Side-chain swaps in a minibinder against Staphylococcus aureus dihydroneopterin aldolase

This site on dihydroneopterin aldolase from Staphylococcus aureus asks a binder to cover nonpolar surface while satisfying the polar groups scattered through it. Much of the site is a proline-rich loop with exposed backbone, aromatic rings and acidic side chains, next to a short helical stretch and a pair of tyrosines. The binder is a 76-residue protein with three helices. All structures and all effects on binding described here are computed predictions, and none has been measured in a laboratory.

Target sequence: MQDTIFLKGMRFYGYHGALSAENEIGQIFKVDVTLKVDLSEAGRTDNVIDTVHYGEVFEEVKSIMEGKAVNLLEHLAERIANRINSQYNRVMETKVRITKENPPIPGHYDGVGIEIVRENK

Starting binder sequence: MKEILKKLLKIFKKAYKEIKKLKPKLANFLKEVFEFYLREAEKAIKGKGGDIEWLIRRMRAMIRNLRRYLRRKRSQ

Predicted starting complex, target first:
Amino acid sequence: MQDTIFLKGMRFYGYHGALSAENEIGQIFKVDVTLKVDLSEAGRTDNVIDTVHYGEVFEEVKSIMEGKAVNLLEHLAERIANRINSQYNRVMETKVRITKENPPIPGHYDGVGIEIVRENK
Amino acid sequence: MKEILKKLLKIFKKAYKEIKKLKPKLANFLKEVFEFYLREAEKAIKGKGGDIEWLIRRMRAMIRNLRRYLRRKRSQ
């Protein structure tokens, strides 16, 4: 099954990072989440109870991203994936991508970041 | 494009002076980062590569974050 729900380009201001400037000044973090969810039932019923409510997923991501600052994007992504997998039985797999588009690191790039994939066991 | 860079530098210098009073090491680091982007933008204006729109966007993002920092410090 390859059906997905996605939240693309969520943006949060935070102070995560290993650099002093990141902890002091802060920056925007872009988060992309892709959930592997069988959508066939909701497609037949037209009922929101038969799928995963992406508004609720957004609030879970927001609470983590706007919470206590951490050092690593990997840690943030792990927390997000674990939260979603534990709260939504319909989610078979959570993919999380976190990007710093404007870190205080000189260079020509659209962003730097990480992406993890976590199956819901 | 030169007019935009002059405005950005003026705004950055104002923020830099305030940050330097509070945290000189942080201010010096930020100045180095901003000057890197300014030099790259000057190269782009001369046709020596680079994406001027991206560079302006990057400097604006930095200034936005610095202004947010200063607002937070004034309210403490």

At the start, binder helix 2 runs from target A21, E24 and I25 to the target loop around P106 and H108. Helix 3 reaches from the same loop to target Y13 and Y15. Each step makes one or two swaps in the incumbent, the best binder so far. Target residues are always labelled as such.

Step 1. A15L in helix 1 and M62H in helix 3 together make the modelled interaction stronger, and both are carried forward. M62 has no steady target contact, whereas H62 rests against target N102. Position 15 stays off the interface. Nearby, E32 gains contact with target P106 and L30 with target A21, while Y37 loses a hydrogen bond to the backbone of target I105. A polar ring plausibly suits the asparagine amide, although this step alone cannot separate the two swaps.

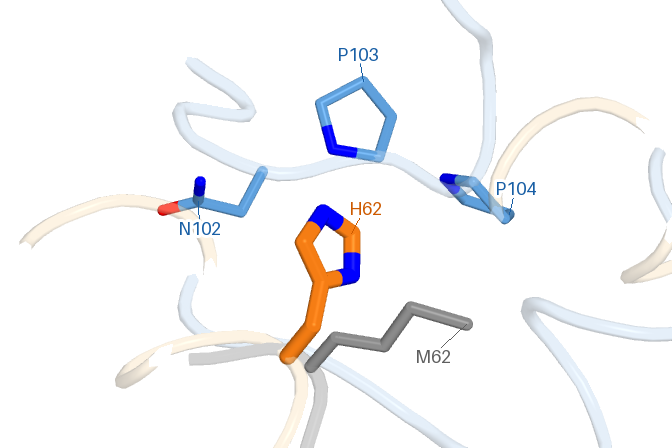
M62H beside target N102, P103 and P104, with the old side chain in gray, the new one in orange and target residues in blue. Dashes in these pictures mark polar contacts in a single prediction; a bond that most other predictions lack is treated as absent in the text.

Step 2. E32L in helix 2 leaves the modelled interaction about the same, and the incumbent stays. Leucine lies against target P106 as glutamate does, while R72 loses its hydrogen bond to target Y15. The methylene groups of glutamate may already supply all the nonpolar surface that the proline can use from this direction.

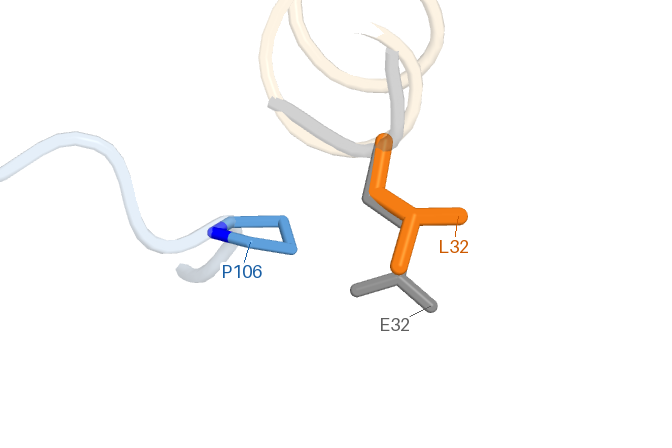
E32L beside target P106.

Step 3. With F36T in helix 2 and W54E in helix 3, the modelled interaction gets much weaker, and neither swap is kept. F36 covers target P106, G107 and H108, but threonine reaches only the proline. W54 lies against target H108 and Y109 and hydrogen-bonds to target D110 and the backbone of target Y109. Glutamate keeps only the backbone bond and brings a negative charge near the aspartate. Removing both rings probably uncovers much of the loop, though the share of each swap is unknown.

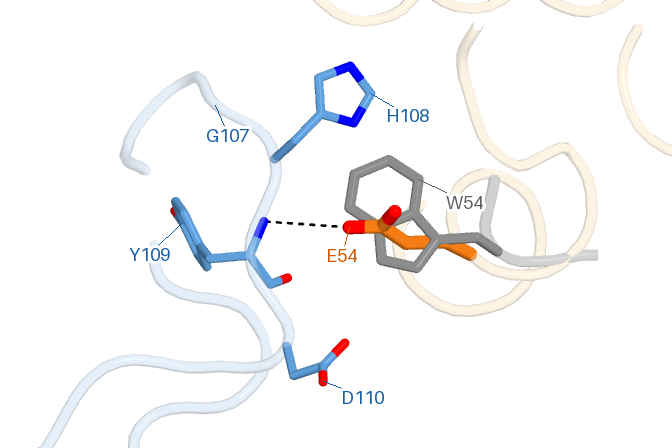
W54E with target G107, H108, Y109 and D110.

Step 4. L26R in helix 2 and R68F in helix 3 greatly weaken the modelled interaction and are discarded. In the incumbent, L26 nestles among target A21, E24 and I25, and R68 leans on target Y13. The variant cannot be placed reliably on the target, so its contacts are unknown. A long, charged side chain may fit poorly where leucine meets alanine and isoleucine, but either swap could be responsible.

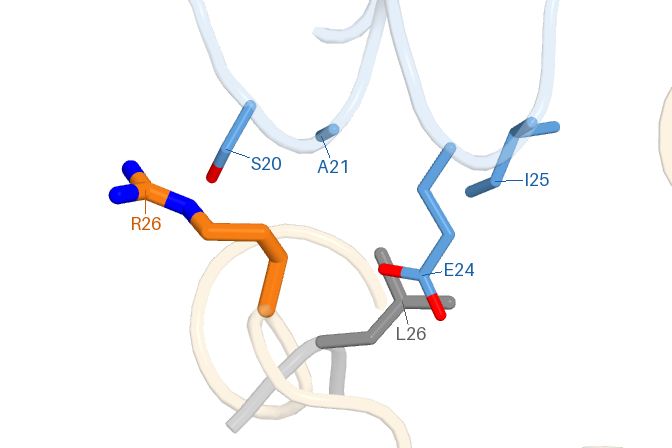
L26R with target S20, A21, E24 and I25.

Step 5. H62M restores the starting residue in helix 3, and the modelled interaction gets weaker, so histidine stays. The contact with target N102 disappears, as do those of L30 with target A21 and E32 with target P106. Because L15 is still present, this comparison isolates position 62 and supports a contribution from histidine in step 1. Its ring may also influence how helix 2 settles on the target.

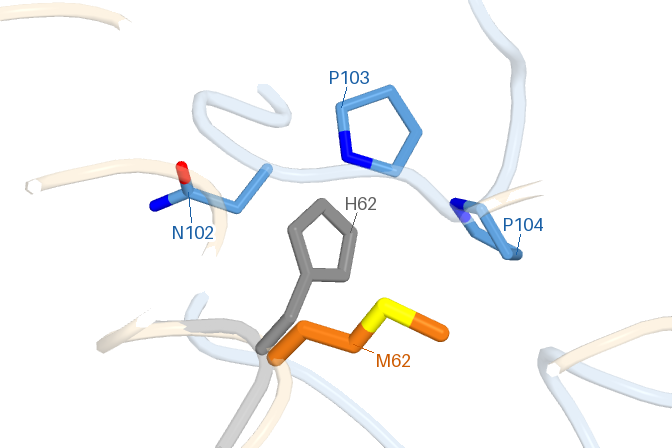
H62M near target N102, P103 and P104.

Step 6. After R68I in helix 3, the modelled interaction is essentially unchanged, and the swap is not adopted. Isoleucine takes over arginine's contact with target Y13, suggesting that this tyrosine does not need a positive partner. E32 loses contact with target P106, and V33 with target I105 and P106, at no evident net cost.

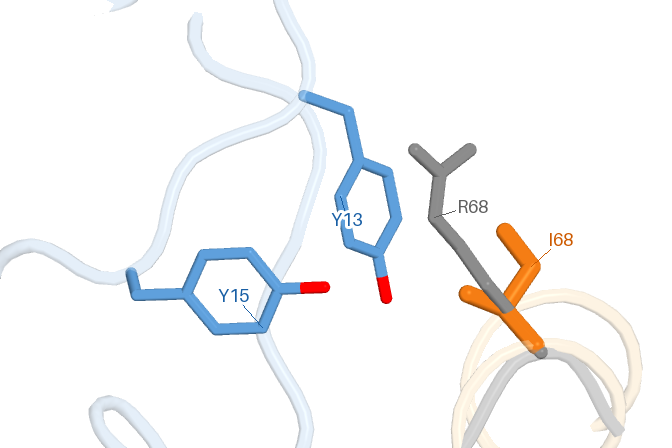
R68I beside target Y13 and Y15.

Step 7. F29V in helix 2 makes the modelled interaction slightly stronger and joins the incumbent. Phenylalanine sits against target S20, whereas valine only grazes target S20 and A21. A bulky ring may be unnecessary beside these small residues, but the contacts do not explain the gain.

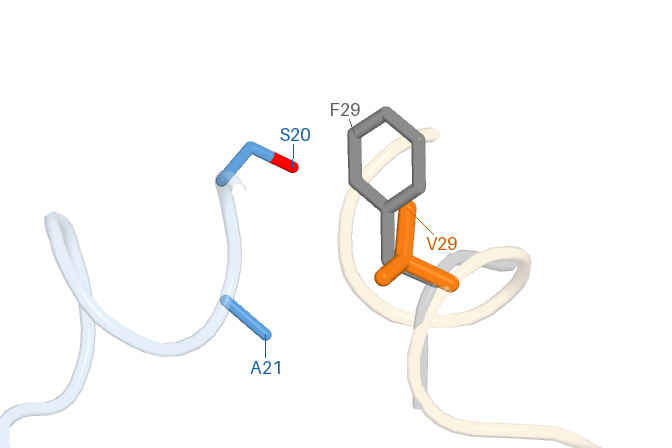
F29V beside target S20 and A21.

Step 8. Combining E32K in helix 2 with W54L in helix 3 gives a weaker modelled interaction, and the incumbent stands. Lysine retains little of glutamate's contact with target P106. Leucine still meets target H108 but, lacking the indole NH, cannot replace tryptophan's hydrogen bonding to target D110 and the backbone of target Y109. R58 shifts its bonding toward target G107 and Y109, and V33 loses contact with target I105 and P106. The missing indole is a plausible cause, although this pair does not isolate it.

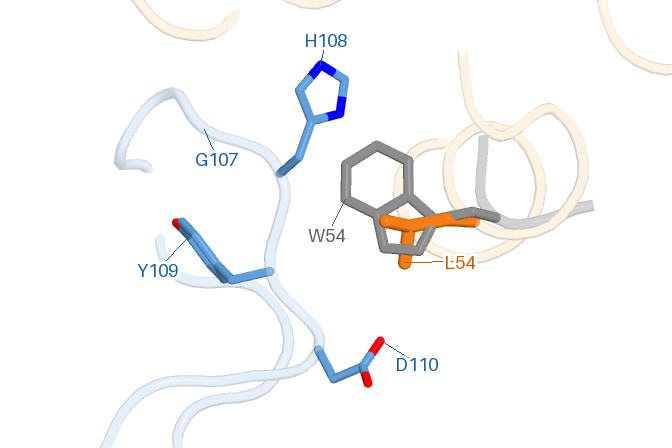
W54L with target G107, H108, Y109 and D110.

Step 9. F36Q in helix 2 and N65R in helix 3 leave the modelled interaction far weaker, and both are dropped. Glutamine keeps contact with target P106 and G107 and hydrogen-bonds to the glycine backbone, but loses target H108. Position 65 leaves target Y13 for target I25 and N102, bonding to the backbone of the latter. W54 also loses its bond to target D110. The new hydrogen bonds apparently fail to repay these losses, perhaps because polar groups must shed water to form them. Neither swap can be blamed alone.

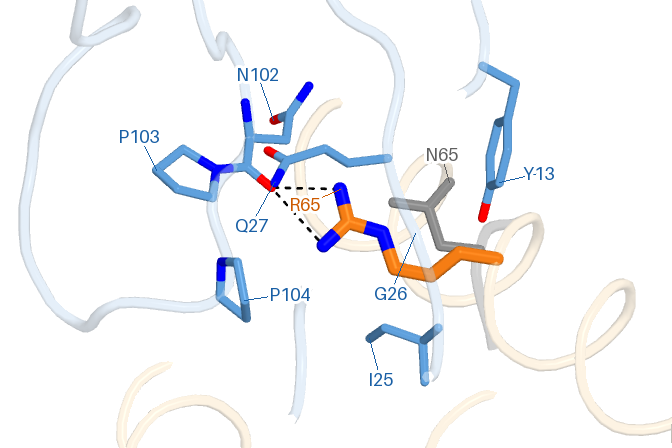
N65R among target Y13, I25, N102 and their neighbors.

Step 10. R58H and R68N, both in helix 3, make no appreciable difference to the modelled interaction and are not retained. Histidine preserves arginine's hydrogen bond to target N102 and its contact with target D110, but gives up the salt bridge and backbone bond to that aspartate. N68 only brushes target Y13 and Y15, while R72 gains a bond to the backbone of target I25. Unless the changes offset each other, neither arginine appears essential.

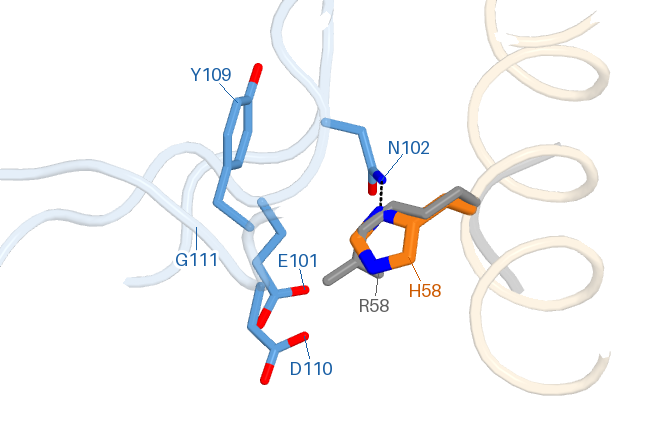
R58H with target N102, D110 and neighboring loop residues.

Step 11. Y69L in helix 3 weakens the modelled interaction, so tyrosine is kept. Its ring lies across target E24 and I25, which leucine scarcely reaches. L30 also loses target A21 and V33 loses target I105, and a new hydrogen bond from N65 to target Y13 does not compensate. Reach and a broad face seem to matter more here than nonpolar character alone.

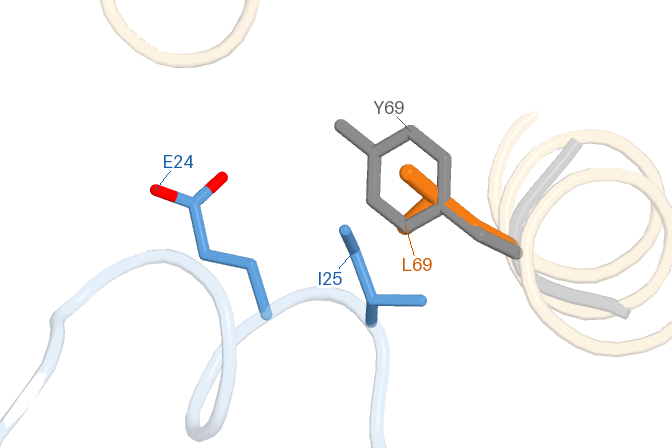
Y69L beside target E24 and I25.

Step 12. With W54L alone in helix 3, the modelled interaction gets weaker, and the incumbent is unchanged. Leucine touches target H108 and Y109, but the hydrogen bonds to target D110 and the backbone of target Y109 are gone. R58 also loses its bond to the backbone of target D110. The swap is therefore unfavorable even without the E32K of step 8, suggesting that this position benefits from a large ring combined with a hydrogen-bond donor.

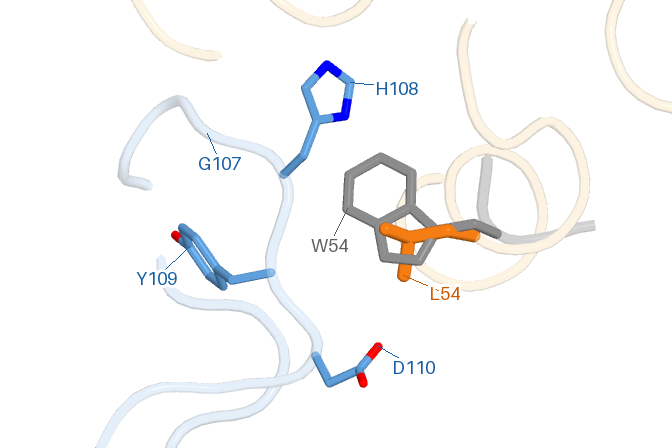
W54L beside target G107, H108, Y109 and D110.

Step 13. K6R in helix 1 and R58K in helix 3 yield a slightly stronger modelled interaction, and both enter the incumbent. Position 6 has no steady target contact before or after. K58 gives up the salt bridge to target D110, keeps the bonds to target N102 and the backbone of target D110, and adds backbone bonds to target E101 and Y109. N65 gains a hydrogen bond to target Y13. Lysine's compact ammonium group may fit well among the loop's carbonyls, though a contribution from K6R cannot be excluded.

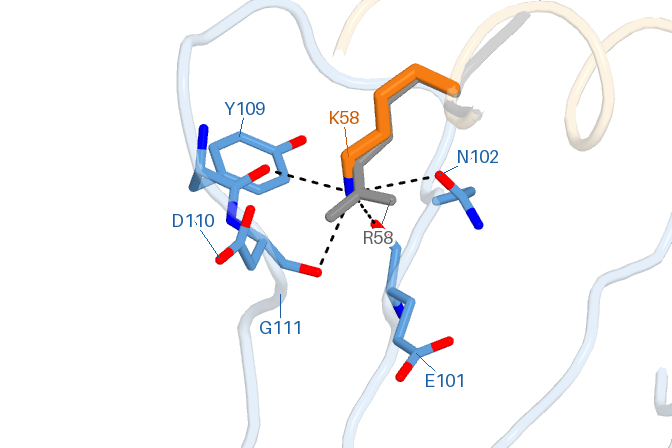
R58K with target E101, N102, Y109 and D110.

Step 14. When V33Q and A41V are made in helix 2, the modelled interaction gets weaker, and the pair is set aside. V33 fits against the nonpolar run of target P104, I105 and P106. Glutamine keeps only the first of these and adds a hydrogen bond to the backbone of target P103. Trading nonpolar contact for that bond may be costly. Position 41 makes no steady target contact, but its added bulk could affect the binder's own fold.

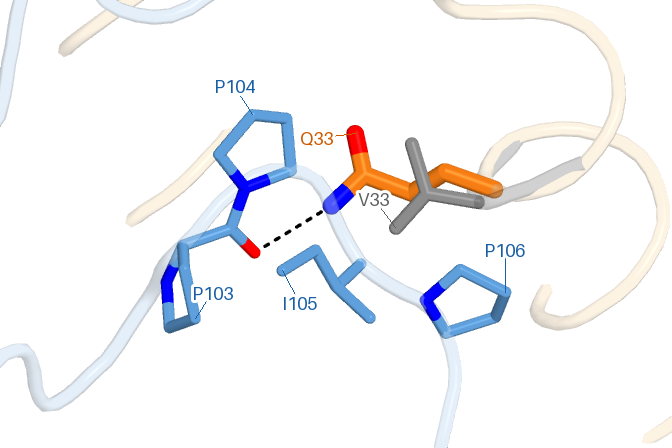
V33Q beside target P103, P104, I105 and P106.

Step 15. With F36W and K46E in helix 2, the modelled interaction holds about level, and the incumbent remains. Tryptophan covers target P106, G107 and H108 just as phenylalanine does, and position 46 stays off the interface. V29 gains contact with target L19, while N65 loses its bond to target Y13. Taken with steps 3 and 9, this suggests that position 36 favors an aromatic face, with no evident benefit from a larger one.

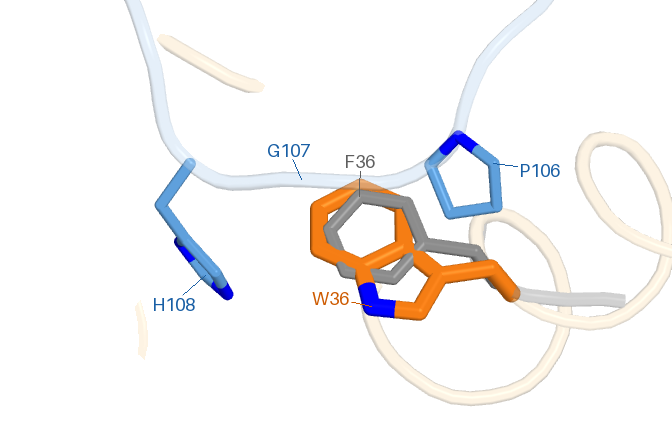
F36W with target P106, G107 and H108.

Step 16. V33I in helix 2 and H62L in helix 3 produce a weaker modelled interaction and are not kept. Isoleucine preserves valine's contacts with target P104, I105 and P106. Leucine loses histidine's contact with target N102, and L30 loses target A21. The resemblance to step 5 points to the loss of histidine, although V33I is not tested separately.

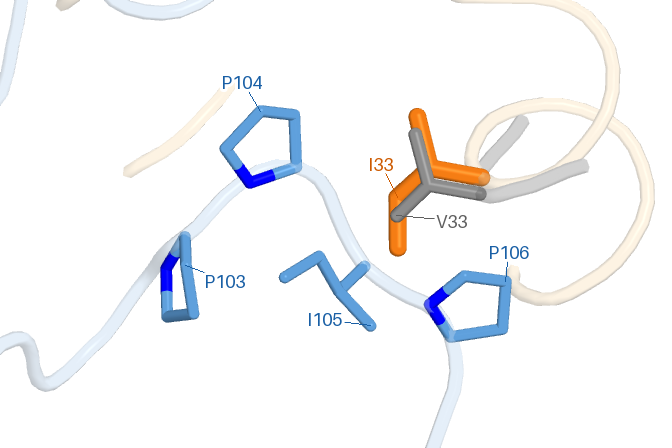
V33I beside target P103, P104, I105 and P106.

The best design overall is the incumbent from step 13, which carries K6R, A15L, F29V, R58K and M62H. Its modelled interaction is much stronger than that of the starting binder, and its interface is predicted with confidence.

Final binder sequence: MKEILRKLLKIFKKLYKEIKKLKPKLANVLKEVFEFYLREAEKAIKGKGGDIEWLIRKMRAHIRNLRRYLRRKRSQ

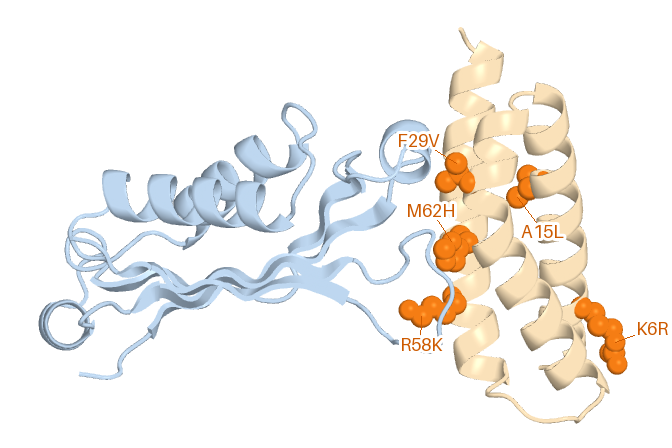
The final complex, with the target in pale blue, the binder in pale orange and side chains that differ from the start as orange spheres.

The predictions favor a binder that covers the target loop with rings and supplies well-placed hydrogen-bond donors. Single swaps give the clearest support to W54 against target H108, Y109 and D110, to H62 against target N102, and, beyond the loop, to Y69 across target E24 and I25. Valine is slightly preferred to phenylalanine at 29. Paired swaps suggest, less firmly, an aromatic residue at 36, nonpolar residues at 26 and 33, and lysine at 58 to meet the loop backbone. Position 32 accepts leucine and position 68 isoleucine, without predicted gain. The predictions argue against replacing the rings at 54, 62 or 69 with aliphatic side chains, and against giving up nonpolar coverage at 33 or 36 for an extra hydrogen bond.